# Side-chain changes in a minibinder against a hemerythrin-like protein

A phenylalanine in one of the target's loops lies at the middle of this site, met by side chains from two binder helices. The target is a bacterial hemerythrin-like domain-containing protein, and the binder is a 64-residue minibinder. All structures and outcomes here come from computation, not from experiment.

Target sequence: MQPIEPLMREHRLILRMVELMRRELERLRSNVAVDPEFAFVDPAFIDLAVDFLRTYADRCHHGKEEELLFAALAGRDLQSDLKKLLEELIEEHERAREYTRELIRAKEAYLREEKEAVNRVLCYLDKLTAMYPKHIIKEDQHFFIPLMEYFSPEEKEALLAQMWDFDRQLIHERYEEVVAGVENRRACRL

Starting binder sequence: SLRRYFEDLAREFARQHGIPEEDVYDLIQMFADFMLELRERDPGKDYRDITVDDVRDFYFERNQ

Here is the predicted structure of the unmutated complex.
Amino acid sequence: MQPIEPLMREHRLILRMVELMRRELERLRSNVAVDPEFAFVDPAFIDLAVDFLRTYADRCHHGKEEELLFAALAGRDLQSDLKKLLEELIEEHERAREYTRELIRAKEAYLREEKEAVNRVLCYLDKLTAMYPKHIIKEDQHFFIPLMEYFSPEEKEALLAQMWDFDRQLIHERYEEVVAGVENRRACRL
Amino acid sequence: SLRRYFEDLAREFARQHGIPEEDVYDLIQMFADFMLELRERDPGKDYRDITVDDVRDFYFERNQ
């Protein structure tokens, strides 16, 4: 099994969530077009999508890409077009983080009944749903496959084992964070 | 506000009919559609005149 295969499989689930986000975007756009007064955001869906993007797509998937795959490229003499792609992909990861933070802020502004909040939710749903499919095509079709020629069979086997170990640790990390978050919120109630 | 009114209406309807919380925003959208249909006939229709009973017939017609 190649080390990029788990990453490409994860892309399929990310695209399924992005499609749900795109459908919410289109529902909101349709409602705004009919009557902006009736354009209701679903905050529970936004929270669920943001959690998915921050944990599954970013901490898990981008974490393996950046901390394992891209880190393994350090010091190698990549072709210039692959170097440019690598820089673009890292920048796009940072932009996705920024857009996700702004989507959270837009949802909170919506709950406070701020006047422009719905337009901001539309803005960041649009940015995220446009960016992720293009980013994934770039990785799947133009970056991952050529990149595998830079690794020996032994290096590929080691990367795959590191990705499985990374995945095995994430459930413990996630629920440590969940518990700590509850402890902090309840300590602040006093 | 209109949002809070329709949220309260949807939650009361959900309570009466055993609809789970995760489906409440689908109800809000359905009631918005109902209001927009009423305004086609009466553009000055006040959303505060819409009650749980008013939306009941609309809801069950759509779910037949």

That phenylalanine is target F40, which shares its loop with F38 and the acidic D35, E37 and D42. Binder helix 1 reaches this loop and target Y110, L111 and E113. Binder helix 2 meets the loop too, along with target R27, N31 and V34. Each step starts from the working design, meaning the best so far.

## Step 1: Position 6

Against the target, the variant with F to S at position 6 is predicted to perform worse than the starting design. Binder F6, in helix 1, rests against target F40. The variant cannot be placed reliably, but a small, polar serine is probably a poor substitute for that ring contact. F6 stays.

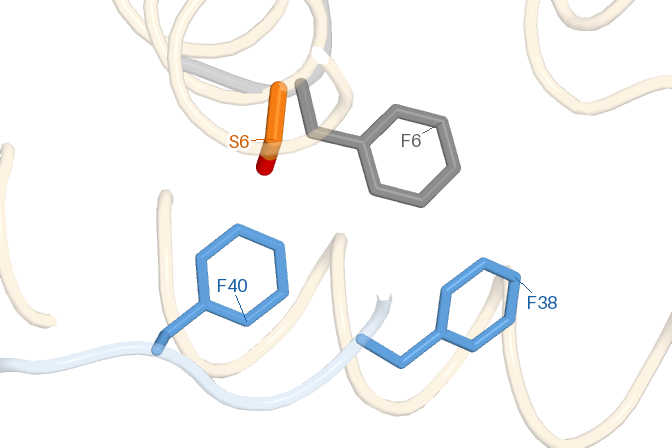
F to S at position 6, with the old side chain gray, the new one orange, and target F38 and F40 blue. In every panel, a dashed line is a polar contact in that particular model; the text counts only contacts that most of the models share.

## Step 2: Positions 4 and 25

R to Q at position 4 and Y to R at position 25 — predicted call: far worse. Binder R4 forms a salt bridge with target E113, while Y25, in helix 2, lies against target V41, D42 and P43. The variant has no dependable bound structure. Either the lost charge or the lost ring could be responsible, and neither change is kept.

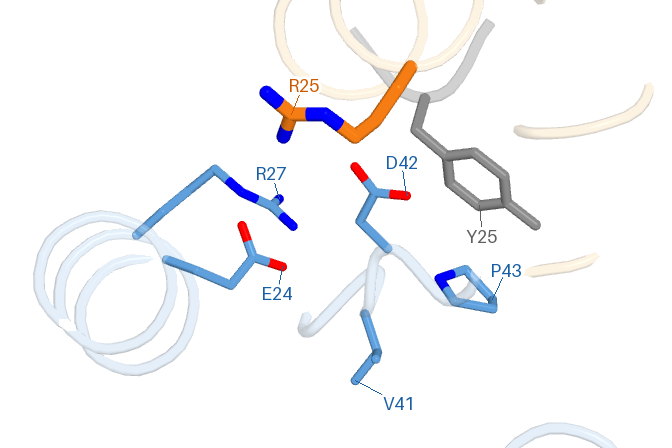
Y to R at position 25, with target R27, V41, D42 and P43.

## Step 3: Positions 1, 29 and 39

Modelled consequence of S to V at position 1, Q to N at position 29 and R to H at position 39: greatly weakened binding. Binder S1 hydrogen-bonds to target E113, Q29 does so to target R27 and N31, and R39 pairs with target D35. Valine lacks a hydroxyl, asparagine is shorter and histidine is mostly neutral, so any of these links may suffer. The variant's placement is uncertain, and it is dropped.

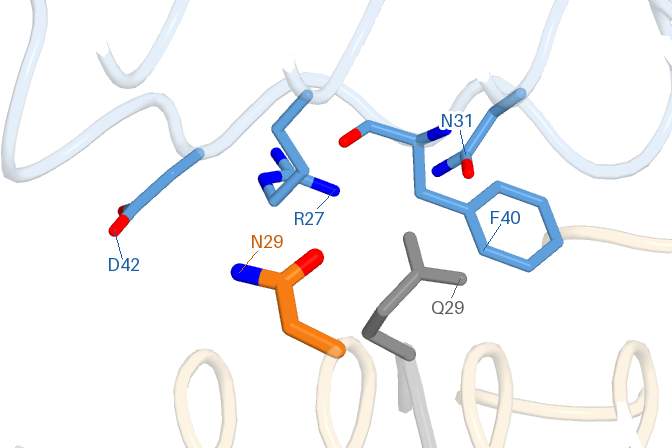
Q to N at position 29, with target R27, N31, F40 and D42.

## Step 4: Position 6

For F to R at position 6, the model expects binding to fall sharply. No trustworthy complex emerges. Like serine, arginine removes the ring that meets target F40, and bringing a charge to that nonpolar surface may explain the larger loss. The binder keeps F6.

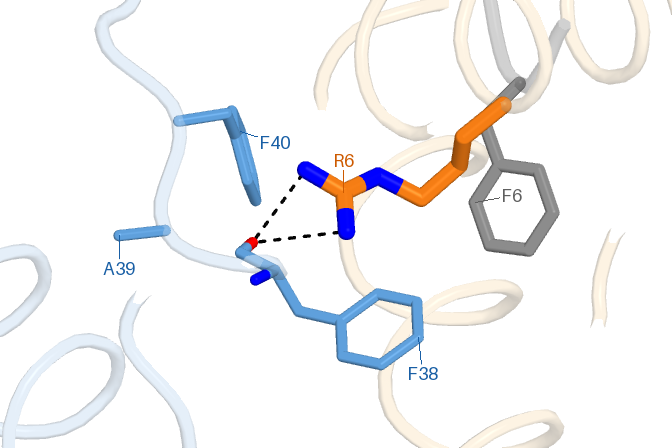
F to R at position 6, beside target F38, A39 and F40.

## Step 5: Positions 2 and 39

With L to N at position 2 and R to I at position 39, binding to the target drops, per model. Binder L2 touches target E37, F38 and F40, and R39 bridges to target D35. The new contacts are unresolved. A polar amide beside the rings and the missing positive charge are both plausible costs. Both changes are set aside.

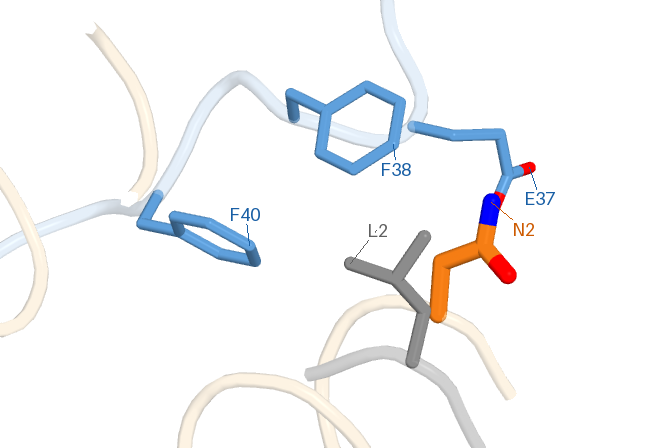
L to N at position 2, with target E37, F38 and F40.

## Step 6: Positions 6 and 32

The variant with F to T at position 6 and A to Y at position 32 is predicted to perform worse than the working design. Binder F6 meets target F40, and A32 sits against target F38 and F40. Threonine may leave a gap and tyrosine may crowd the rings, though there is no reliable structure to check. Neither carries forward.

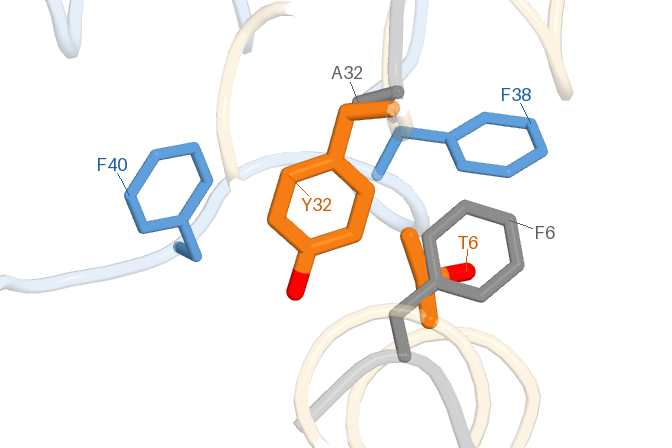
F to T at position 6 and A to Y at position 32, with target F38 and F40.

## Step 7: Position 2

L to A at position 2 — predicted call: better. Near the start of helix 1, alanine keeps leucine's contacts with target E37 and F38 but no longer reaches F40. Target F38 also gains binder loop residue Y47 as a neighbor and loses binder A32. The smaller side chain may let the target loop settle more comfortably. This becomes the working design.

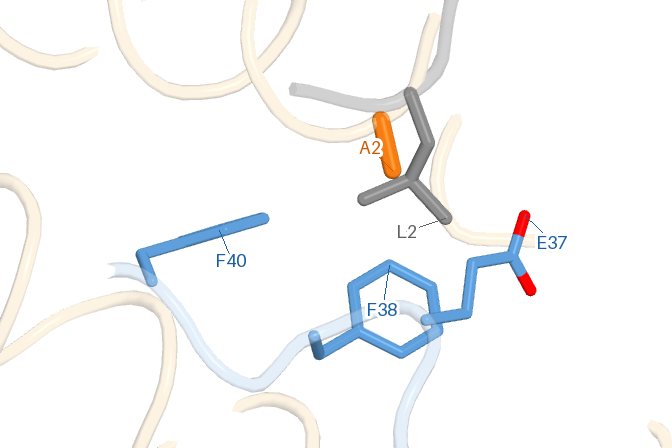
L to A at position 2, with target E37, F38 and F40.

## Step 8: Position 28

Modelled consequence of I to F at position 28: weakened binding. Binder I28, in helix 2, presses against target F40, and the variant finds no clear docking position. Both side chains are hydrophobic, so the likely problem is the size or shape of the rigid ring. I28 stays.

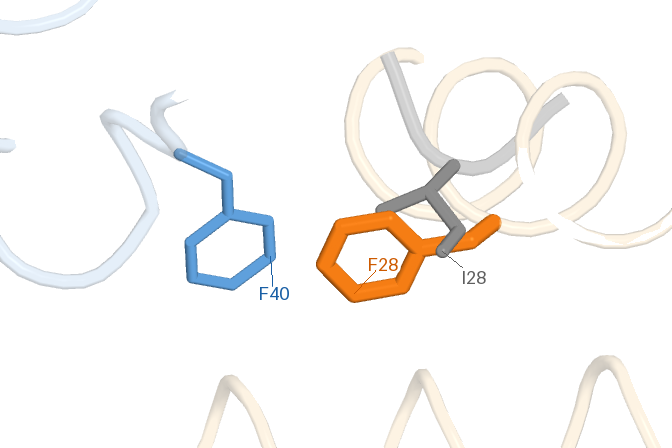
I to F at position 28, beside target F40.

## Step 9: Positions 3 and 35

For R to I at position 3 and M to D at position 35, the model expects binding to fall steeply. Binder R3 lies along target F40, Y110 and L111, hydrogen-bonds to the backbone of Y110 and L111, and pairs with E113. Binder M35 touches target F38. Isoleucine cannot make those polar links, and aspartate would put a negative charge by the ring. Either could matter, as the bound geometry is unresolved. Both are dropped.

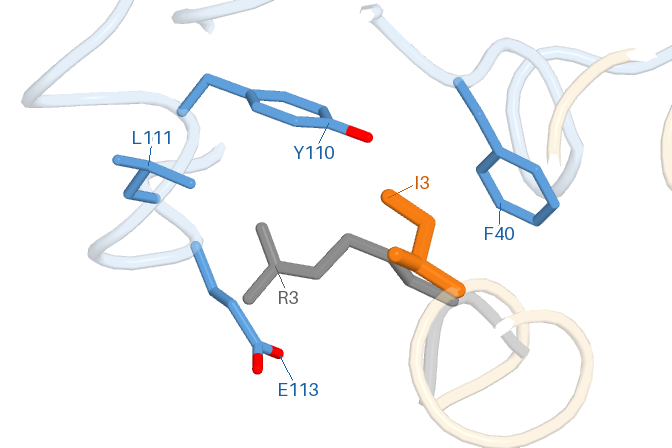
R to I at position 3, laid onto the earlier design's pose, with target F40, Y110, L111 and E113.

## Step 10: Position 4

With R to K at position 4, binding to the target holds steady, per model. Binder R4 forms a salt bridge with target E113, whereas lysine only grazes it. That bridge therefore seems to contribute little. The working design keeps R4.

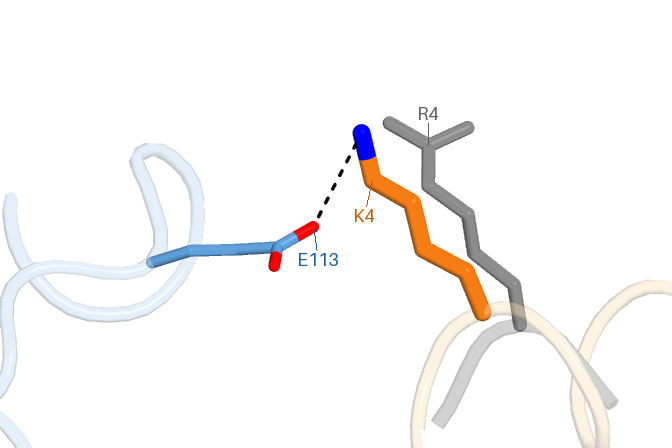
R to K at position 4, beside target E113.

## Step 11: Positions 2 and 32

The variant with A to L at position 2 and A to S at position 32 is predicted to perform worse than the working design. Leucine regains target F40, serine touches target F38 as well as F40, and binder Q29 gains a hydrogen bond to target N31. However, binder R39 loses its bridge to target E37, and binder Y47 leaves target F38. This fits step 7, although serine may contribute too. Both alanines stay.

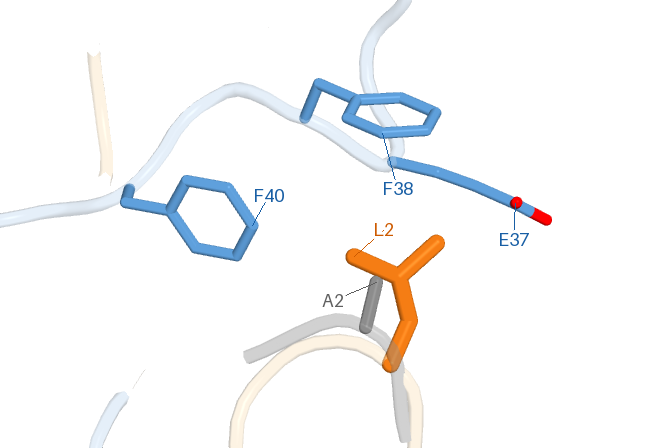
A to L at position 2, with target E37, F38 and F40.

## Step 12: Positions 29, 33 and 36

Q to Y at position 29, D to E at position 33 and L to Y at position 36 — predicted call: worse. Binder Y29 keeps contact with target R27 and adds hydrogen bonds to target E24 and the F40 backbone. But binder E33 loses the bridge D33 makes to target R27, and Y36 touches only target V34, where L36 also reaches N31, D35 and F38. Binder R3 also loses its bond to the target Y110 backbone. The losses apparently outweigh the gains, and the set is dropped.

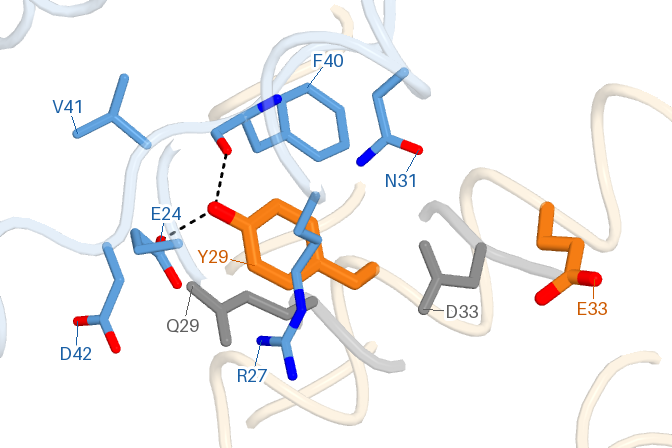
Q to Y at position 29 and D to E at position 33, with target E24, R27, N31 and F40.

## Step 13: Position 4

Modelled consequence of R to H at position 4: preserved binding. Histidine leans against target E113 and replaces the salt bridge with a hydrogen bond, while binder Q29 gains a bond to target N31. As with lysine, the bridge looks dispensable. With no clear gain, R4 remains.

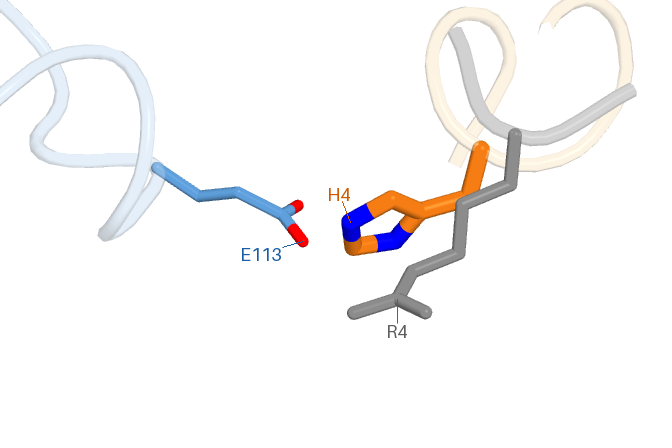
R to H at position 4, beside target E113.

## Step 14: Positions 3, 29 and 40

For R to P at position 3, Q to I at position 29 and E to L at position 40, the model expects binding to fall sharply. Proline removes binder R3's polar links to target Y110, L111 and E113 and may disturb helix 1. Binder Q29 touches target R27, while binder E40 has no lasting contact with the target. Position 3 is the leading suspect, but it is not isolated and the complex is uncertain. None of the changes is kept.

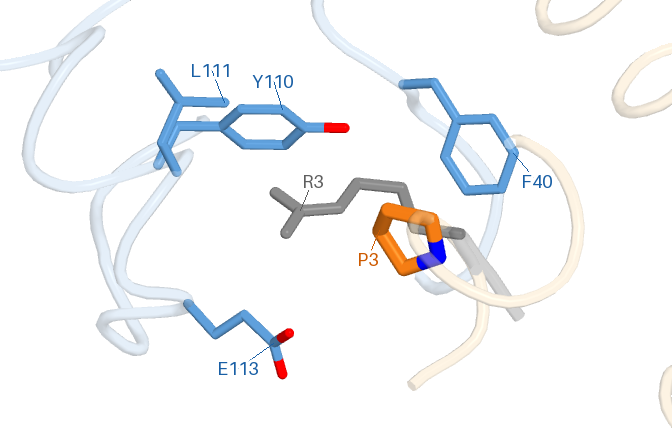
R to P at position 3, with target F40, Y110, L111 and E113.

## Step 15: Positions 6, 25 and 39

With F to W at position 6, Y to N at position 25 and R to V at position 39, binding drops steeply, per model. In the working design, F6 meets target F38 and F40, Y25 meets target D42 and P43, and R39 bridges to target D35 and E37. The variant cannot be positioned reliably. Tryptophan's bulk, the lost tyrosine ring and the lost charge could each contribute. The working design stands.

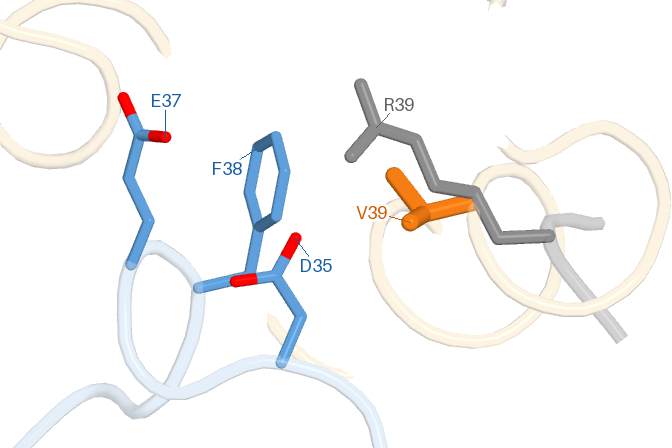
R to V at position 39, with target D35, E37 and F38.

## Step 16: Positions 25 and 35

The variant with Y to F at position 25 and M to V at position 35 is predicted to perform far better than the working design. Without its hydroxyl, the ring at 25 leaves target P43, keeps D42 and reaches R27, F40 and V41. Binder V35 touches target F38, as methionine does. Binder A32 shifts from target F40 to F38, and binder Q29 loses target R27. Closer seating of the ring may explain the gain, but neither change is tested alone. Both enter the working design.

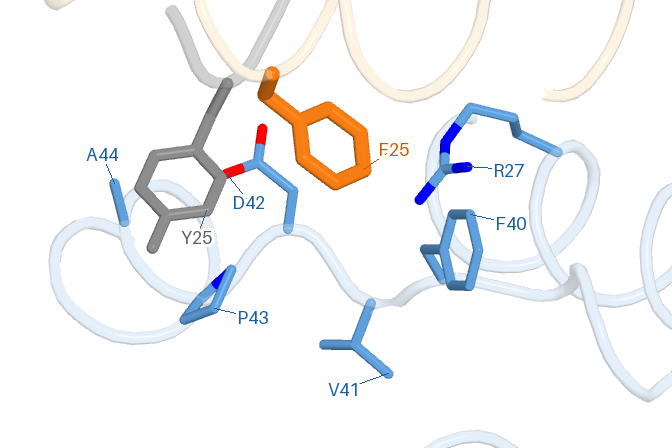
Y to F at position 25, with target R27, F40, V41, D42 and P43.

## Step 17: Positions 2 and 6

A to M at position 2 and F to A at position 6 — predicted call: far worse. Methionine keeps target F38 and trades E37 for F40, while alanine at 6 keeps target F40 but loses F38. Binder Y47 also leaves F38, though binder Q29 gains a hydrogen bond to target R27. Earlier steps suggest that both the added bulk at 2 and the missing ring at 6 are costly. Neither change is kept.

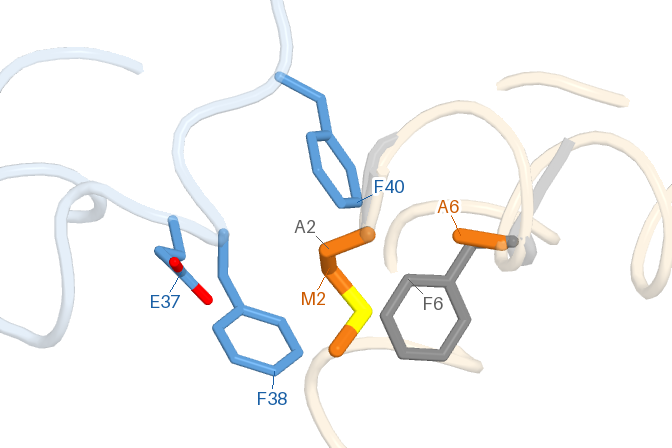
A to M at position 2 and F to A at position 6, with target E37, F38 and F40.

## Step 18: Positions 16, 35 and 42

Modelled consequence of Q to E at position 16, V to F at position 35 and D to N at position 42: strengthened binding. Binder positions 16, in helix 1, and 42, in a loop, make no persistent target contact before or after. F35 replaces valine against target F38. Binder Q29 gains hydrogen bonds to target R27 and the backbone of F38 and F40, while binder A32, L36 and R39 lose target F38, D35 and E37, respectively. The paired rings and new bonds may account for the gain, though no change is isolated. All three carry forward.

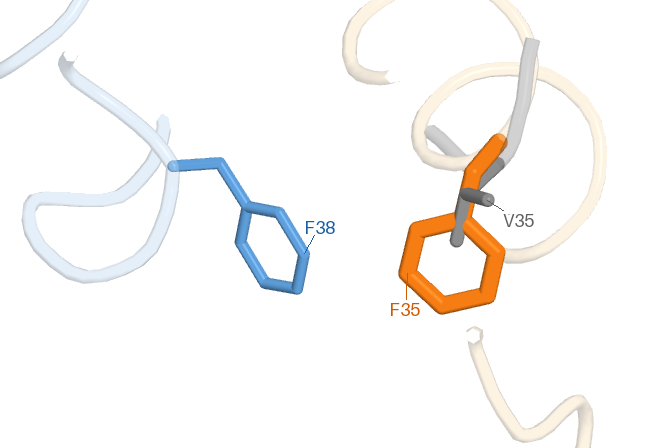
V to F at position 35, beside target F38.

## The final design

The step 18 design is the best overall, with predicted binding far better than the start. It differs from the start in carrying A2, E16, F25, F35 and N42, and its interface is modelled with confidence.

Final binder sequence: SARRYFEDLAREFAREHGIPEEDVFDLIQMFADFFLELRERNPGKDYRDITVDDVRDFYFERNQ

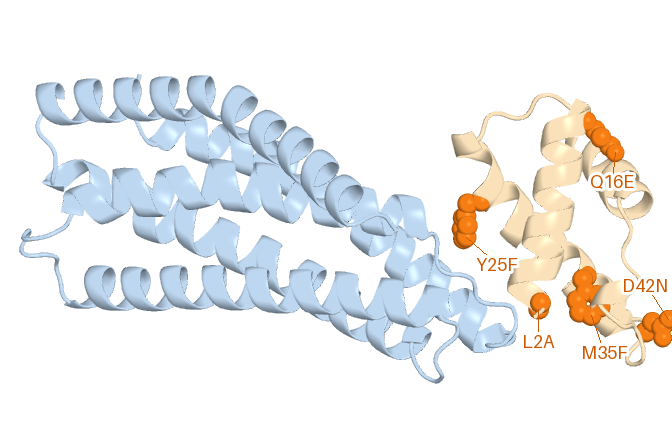
The final complex, with the target pale blue, the binder pale orange and side chains that differ from the start as orange spheres.

## What this target wants from a binder

The predictions favor a fitted, nonpolar surface around target F38 and F40. Binder F6 touches both rings. Binder F25, I28 and A32 gather at F40, while A2, F35, L36 and Y47 surround F38. Single changes support alanine over leucine at 2, phenylalanine over serine or arginine at 6, and isoleucine over phenylalanine at 28. Grouped changes suggest phenylalanine at 25, a hydrophobic residue at 35 and alanine at 32.

Around that core, the favored designs keep polar side chains with enough reach: R3 for target E113 and the L111 backbone, Q29 for target R27, N31 and the loop backbone, and R39 for target D35. These are only ever changed alongside other positions, so their individual worth is inferred. Binder position 4 is more tolerant, accepting lysine or histidine.

The predictions argue against removing the ring at 6 or adding bulk at 2 or 28. Less directly, they discourage bulk at 32, charged or amide side chains at 25, an acid at 35, and the loss of arginine at 3 or 39.